User: Which surface of the target does this binder cover? The target is a DarT domain-containing protein from Actinomycetes, possibly just one domain of it, and the binder is a 65-residue minibinder.

Target: MSGTECIHGFENQLCDSCFPKAAPVKPVTRAASTSRAKRVPGAPRASSSKMPALADQRVYHVTHISNLENILLTGQLVAAAQIESPILDVSSPLTREMRGTASLSTGETVDRYVPFSLVPESNTWRELRDGAGEPRWSDAARAASSSDFVFLVTTIRALGTDAVLADGDAAAGETIFATDEGAMTRMLGNLRADELTEDAEVLIHGSFAFDEVQLVGVASDKARDRVKELLDAASFVTKVAVYPPWFIQ

Starting binder: MKEIFYYGVRDRVQQLKDQGGVEPDEETVDQVMEVVIEHAYMLLGVEPSDEEYEEIREFAKEELQ

Computed backbone of the complex, before any changes:
């Protein structure tokens, strides 16, 4: 697969080699008439929801691959407040100050938690991927290529019972937090129903063990090879999957 | 076919071709399907219907040619 073009208007490395049928059978056609759409507009089935239970909800942490080596060396994803010299910090000084002074309902500042998103293409990731022009981003973020980031994928079950769900930016004054299973379940349901999952955060205090990461998502074969090298050197056997659409837009 | 399956098949088949030759036999198709389905689930929680499974499998056979 030497080509780089995607027929859907994506620029990705998977499309080009022997792709003469790219025009006809795109997932777009199926999306317009998929059996999952069922014509029934989003009403959850009473006995079998398409949406996972709270514990099975996937959560995503995106970081630059240059930071991954240190994460693997220590075996821990650690909160920003515990990092003295990150190899690459995508946050502006303003963002660091805001997250270092804003508190969760627990009384601890936001930067003492490891953040995850509820969806891979969170609004925060989209900003970063699309050029990091907003004030929250550093010059390093603006200079970084989206293809040099990796997704660490896990579940709320793996985060454990101390996970905190925020219905938006944890540093924003209007954000509401849920800290027990019932409240988190209700908030997650409301976020899904209102289509507001793209700004929500799930937070775990202090650190998160890398061996609880279930999969690393990457942009390309090259990134997979590099991540596999890093994993092998640190004796992790985490699965790695290439999925270019997360990185292109 | 959903993009997650489409890219999964293309990626896995290319990996096998890069490893030095691919025999388009049923065992190879089964291995491709196992990896593609597992990764789609782990990335996005997506599982194919039986109809989608057959569509993906036919695509995998074509790509292995």
């Amino acid at each position: 697969m030497s080509g780089t073009e995607c027929i859907h208007g994506f620029e990705n490395q998977l499309c080009d080699s022997c792709f003469p049928k790219a025009a006809p059978v795109k997932p777009v056609t199926r999306a317009a008439s998929t059996s999952r759409a069922k014509r029934v507009p989003g009403a959850p089935r009473a006995s079998s929801s398409k949406m996972p239970a709270l514990a099975d909800q996937r959560v995503y942490h995106v970081t630059h691959i240059s930071n991954l080596e240190n994460i693997l060396l220590t075996g821990q994803l650690v909160a920003a407040a515990q990092i003295e010299s990150p190899i690459l910090d995508v946050s502006s000084p303003l963002t660091r100050e805001m997250r270092g002074t804003a508190s969760l309902s627990t009384g601890e500042t936001v930067d003492r938690y490891v953040p995850f998103s509820l969806v891979p293409e969170s609004n925060t990731w989209r900003e970063l991927r699309d050029g990091a022009g907003e004030p929250r981003w550093s010059d390093a973020a603006r200079a970084a290529s989206s293809s040099d980031f990796v997704f660490l994928v896990t579940t709320i079950r793996a985060l454990g019972t101390d996970a905190v769900l925020a219905d938006g930016d944890a540093a924003a004054g209007e954000t509401i937090f849920a800290t027990d299973e019932g409240a988190m379940t209700r908030m997650l349901g409301n976020l899904r129903a209102d289509e507001l999952t793209e700004d929500a955060e799930v937070l775990i205090h202090g650190s998160f063990a890398f061996d609880e990461v279930q999969l690393v998502g990457v942009a390309s074969d090259k990134a997979r090879d590099r991540v596999k090298e890093l994993l092998d050197a640190a004796s992790f056997v985490t699965k790695v999957a290439v999925y270019p659409p997360w990185f292109i837009q | 076919m959903k993009e997650i399956f489409y890219y999964g098949v293309r990626d896995r088949v290319q990996q096998l071709k890069d490893q030095g030759g691919v025999e388009p036999d049923e065992e190879t198709v089964d291995q491709v399907m196992e990896v593609v389905i597992e990764h789609a689930y782990m990335l996005l929680g997506v599982e194919p219907s039986d109809e989608e499974y057959e569509e993906i499998r036919e695509f995998a056979k074509e790509e292995l040619q």

Expert: Its first two helices cover a largely nonpolar patch formed by the target's L215 and A241 through W246, bordered by the charged R58, D221, R224 and K239. All structures and outcomes here are computed, and none has been checked by experiment. The starting design is the first baseline, and any mutant that outranks the baseline replaces it.

User: What happens with E3Y and Y6L together in helix 1?

Expert: Binder E3 grazes target Y243 and P245, while Y6 rests on target F19. Predicted affinity is much lower for the pair. The binder sits differently, with Y3 against target Y243 and P245 and L6 without a lasting partner. Losing the aromatic contact at position 6 may matter, but the two effects cannot be separated.

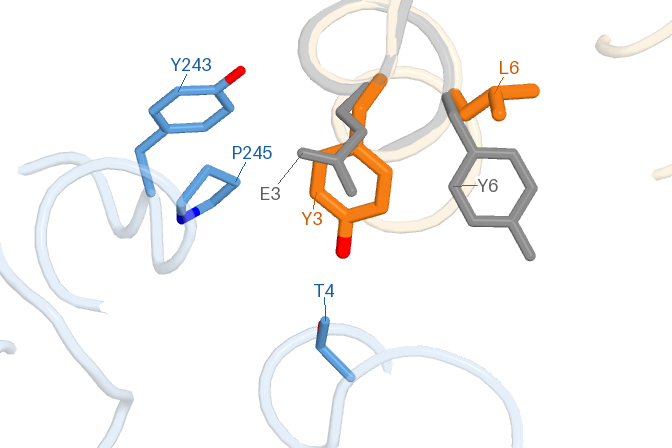
E3Y and Y6L near target Y243 and P245, with old side chains gray, new ones orange and target residues blue. The close-ups each come from a single predicted structure, whose polar contacts are dashed; the text goes by what most predictions agree on, which may be fewer bonds.

User: What about E52Y in helix 3?

Expert: E52 has no consistent contact with the target. The mutant ranks lower. The tyrosine finds no partner either, and the binder adopts another pose, which the local contacts do not explain.

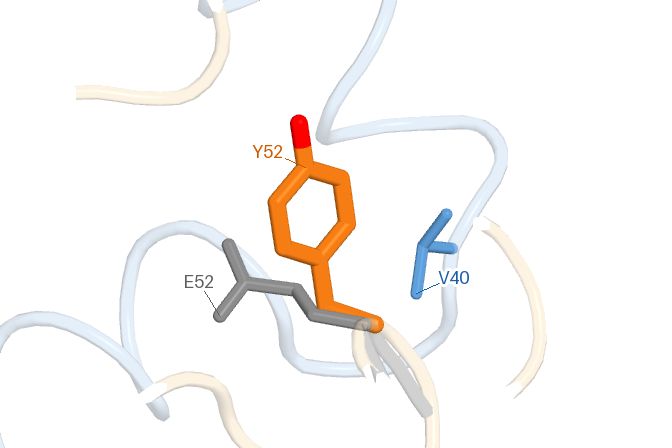
E52Y with target V40.

User: And M1E, at the N-terminus?

Expert: M1 makes no lasting contact. This mutant is expected to be a much weaker binder. E1 is also unengaged, and the pose shifts, taking binder D18 away from the like charge of target D221. That should be a relief, so the cause of the drop is unclear.

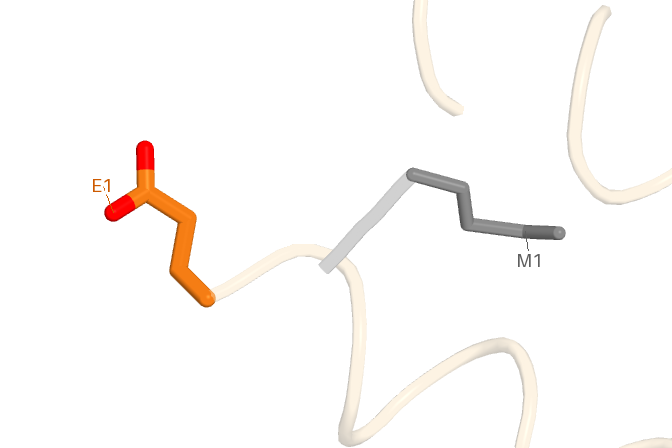
M1E, with no target residue near enough to draw.

User: How does L44I with E52P fare?

Expert: L44, in helix 2, lies against target P120, Y243 and W246, while E52 is free of the target. Together the substitutions rank lower. In a changed pose, I44 only brushes target R58, Y60 and P120, and P52 has no regular partner. Lost aromatic packing could be responsible, as could a proline disturbing helix 3.

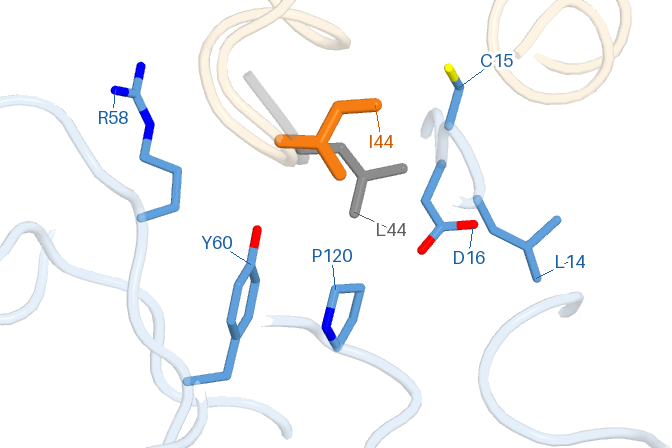
L44I with target R58, Y60 and P120.

User: What does L43Q do?

Expert: L43, in helix 2, nestles among target L215, A241, Y243 and W246, and makes a backbone hydrogen bond with target Y60. Predicted affinity is far lower with glutamine. No reliable binding arrangement emerges, probably because a polar amide is poorly suited to this greasy pocket.

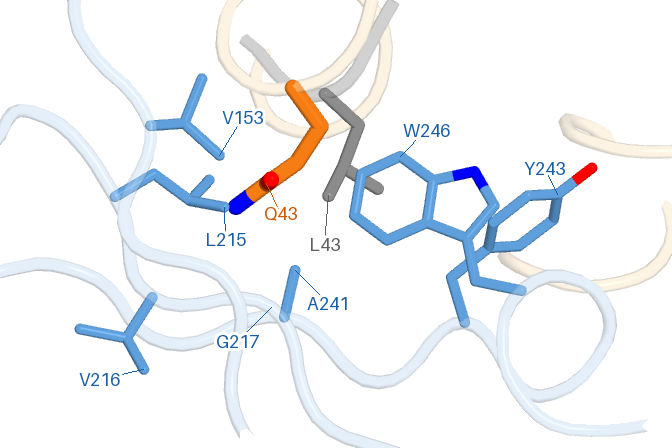
L43Q overlaid on the baseline's pose, with target L215, A241, Y243 and W246.

User: And L43I at the same position?

Expert: It replaces the same pocket-filling leucine with an isomer. The mutant ranks far lower. The binder takes a different pose, where I43 still meets target A241, Y243 and W246 but loses L215 and the hydrogen bond to Y60. The pocket seems to need leucine's shape as well as its hydrophobicity.

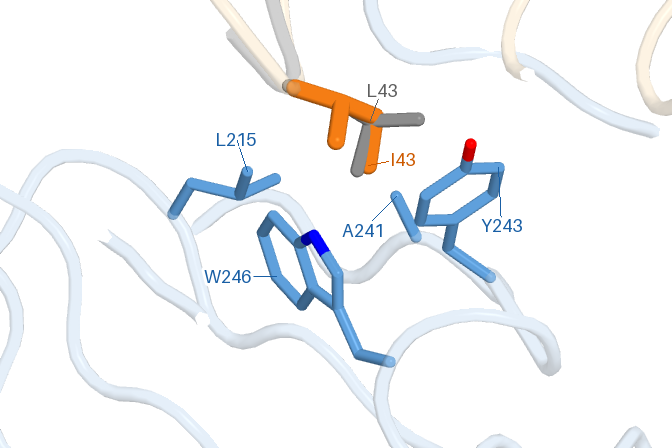
L43I with target L215, A241, Y243 and W246.

User: What about the reverse exchange, I4L?

Expert: I4, in helix 1, leans on target Y243. With leucine, the design is expected to be a much weaker binder. The prediction settles on no trustworthy pose, suggesting that isoleucine's branching close to the backbone matters to the fit.

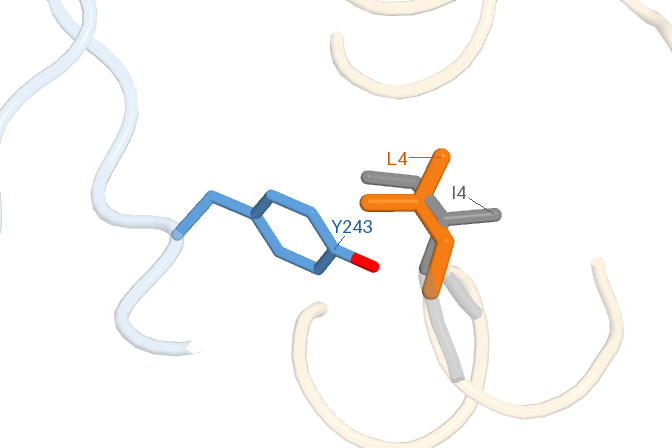
I4L overlaid on the baseline's pose, with target Y243.

User: How does Y7H turn out?

Expert: Y7, in helix 1, spreads across target Y243, P244 and P245. Predicted affinity is lower. The binder reorients, and H7 keeps target Y243 and P245 but loses P244. A smaller, more polar ring probably covers this proline-rich surface less well.

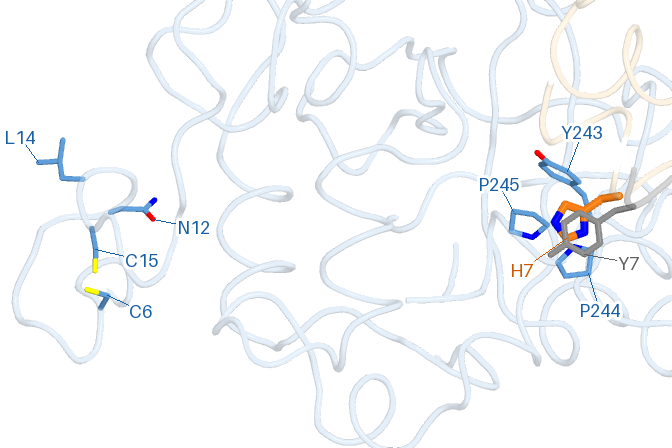
Y7H with target Y243, P244 and P245.

User: What if the N-terminus gets M1K?

Expert: Again, the methionine has no regular partner on the target. The lysine mutant ranks much lower. K1 forms no lasting contact, and the pose changes. Either charge fares poorly here, for reasons the contacts do not reveal.

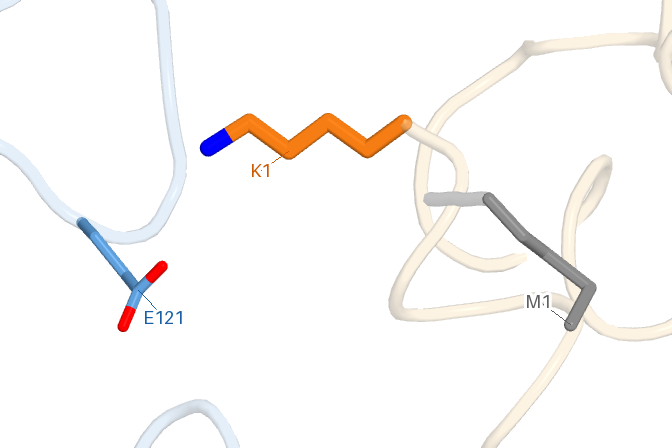
M1K with target E121.

User: What is the effect of E38D?

Expert: E38, in helix 2, lies along target K239 and forms a salt bridge with it. This mutant is expected to be a stronger binder, and it becomes the baseline. D38 keeps the salt bridge without the packing. As the pose shifts, binder D11 gains a hydrogen bond to the backbone of target V242, binder H39 reaches target L215, and binder D18 leaves target D221. The shorter acid may let both helices seat better.

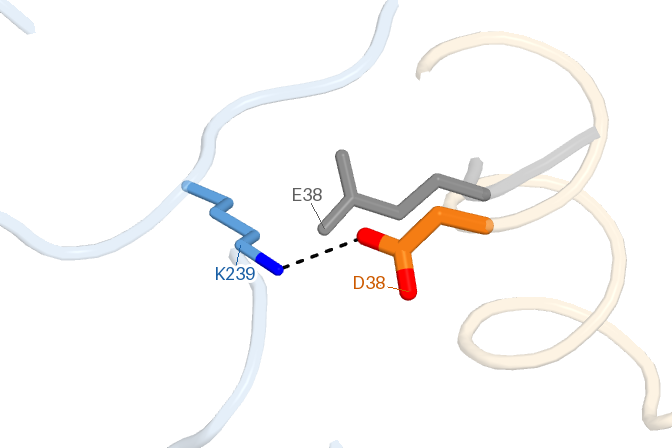
E38D with target K239.

User: On that baseline, what does I4F do?

Expert: It replaces the isoleucine resting on target Y243. Predicted affinity is much lower, and no dependable pose is found. Since leucine fares similarly, the site appears to select for isoleucine's shape, and a larger hydrophobic group is no substitute.

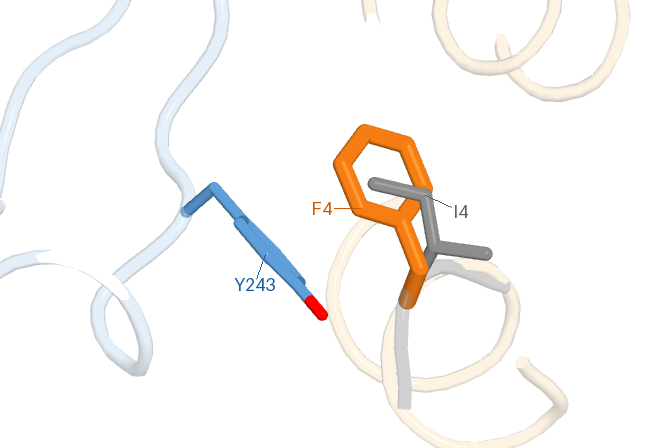
I4F overlaid on the baseline's pose, with target Y243.

User: And D11Y in helix 1?

Expert: D11 forms a salt bridge with target R224 and both touches V242 and hydrogen-bonds to its backbone, though it sits near the like-charged target D221. The mutant ranks far lower. The binder lands differently, with Y11 against target H8 and F10. The aspartate's polar bonds apparently outweigh the nearby repulsion and help fix the orientation.

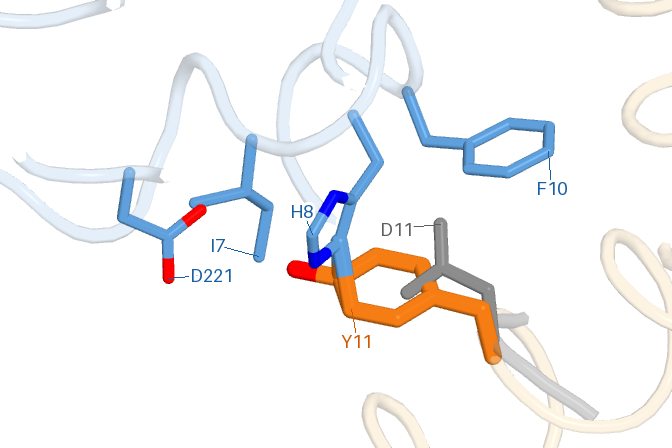
D11Y with target H8, F10 and D221.

User: What about E47V with S49T, in the loop after helix 2?

Expert: Neither E47 nor S49 engages the target consistently. Predicted affinity is higher, so both substitutions join E38D in the baseline. V47 lies against target A46, T49 remains without a firm contact, and a shift in pose gives binder D18 a salt bridge with target R224. Valine plausibly suits the small nonpolar alanine, but neither substitution can be credited alone.

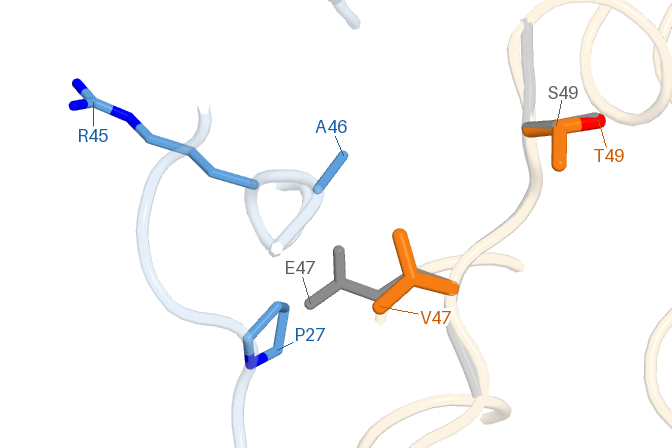
E47V and S49T with target R45 and A46.

User: How does M42I fare?

Expert: M42, in helix 2, contacts target Q214, L215 and K239. The mutant ranks higher and is carried forward as the baseline. I42 retains target L215 and K239 but gives up Q214. The pose adjusts, bringing binder H39 onto target K239 and binder L43 off target A241. A compact, less flexible side chain may fit more snugly against the leucine and the lysine's hydrocarbon stem.

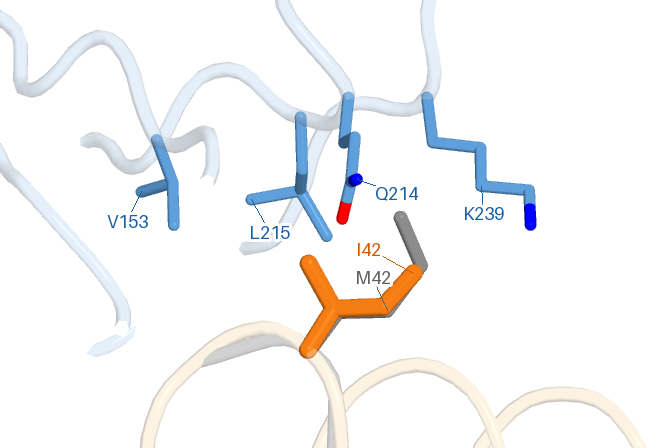
M42I with target Q214, L215 and K239.

User: What does E3I do?

Expert: In the current baseline, E3 rests against target P245. Predicted affinity is essentially unchanged, and the baseline keeps its glutamate. I3 merely skims target Y243, so the extra hydrophobicity seems to find little use at this edge.

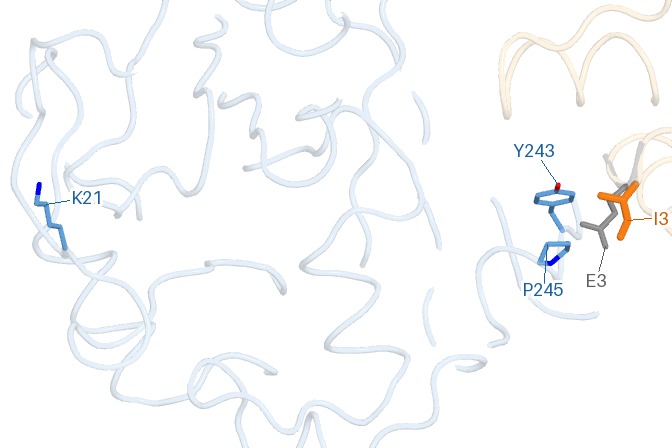
E3I with target Y243 and P245.

User: And L43D?

Expert: L43 now sits against target L215 and W246 and retains its backbone hydrogen bond with Y60. The aspartate mutant is expected to be a far weaker binder. It yields no credible pose, likely because burying a charge in this pocket is costly and leucine's close fit is lost.

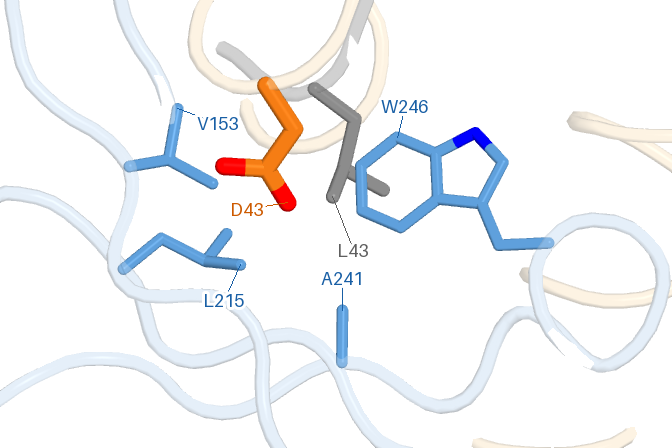
L43D overlaid on the baseline's pose, with target L215, A241 and W246.

User: What happens with P48I and T49W together?

Expert: Both loop residues lightly touch target A46. The pair ranks much lower, with no convincing placement on the target. Removing proline may loosen the loop, or tryptophan may crowd it, but their roles cannot be told apart.

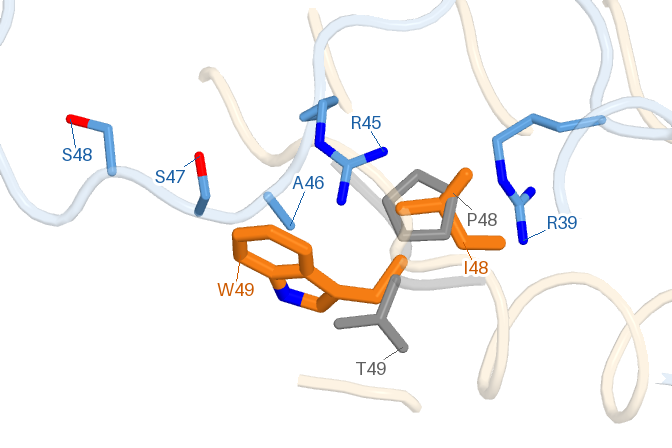
P48I and T49W overlaid on the baseline's pose, with target R39, R45 and A46.

User: Which design is best overall?

Expert: The one carrying E38D, M42I, E47V and S49T. It ranks far higher than the starting design, and its interface is predicted with confidence.

Final binder: MKEIFYYGVRDRVQQLKDQGGVEPDEETVDQVMEVVIDHAYILLGVVPTDEEYEEIREFAKEELQ

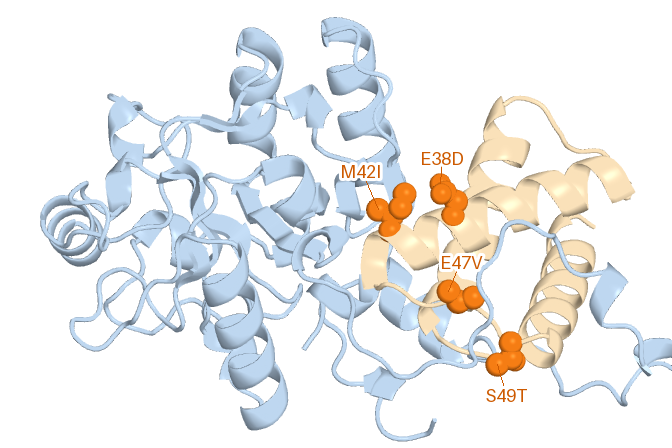
The final complex, with the target pale blue, the binder pale orange and side chains that differ from the start as orange spheres.

User: So what does this target want from a binder?

Expert: The predictions favor a closely fitted hydrophobic core. Binder L43 sits against target L215 and W246, and I42 against target L215 and K239, with H39 alongside. Binder I4, Y7 and L44 gather around target Y243, with the tyrosine's ring also covering P244 and P245. Among the residues tried, the preferences are isoleucine at 4 and 42, tyrosine at 7 and leucine at 43.

Around that core, they favor short acids: binder D11 for target R224 and the V242 backbone, and binder D38 for target K239. In the final model, binder D50 also pairs with target R39, and binder V47 lies on target P44 and A46, though valine's benefit is seen only together with T49.

The predictions argue against polar or charged residues at binder position 43, tyrosine in place of D11, and the combination of P48I and T49W. Even exchanging leucine and isoleucine at 4 or 43 is strongly disfavored. Positions away from the contacts also need care, since a charge at 1 or tyrosine at 52 lowers predicted affinity.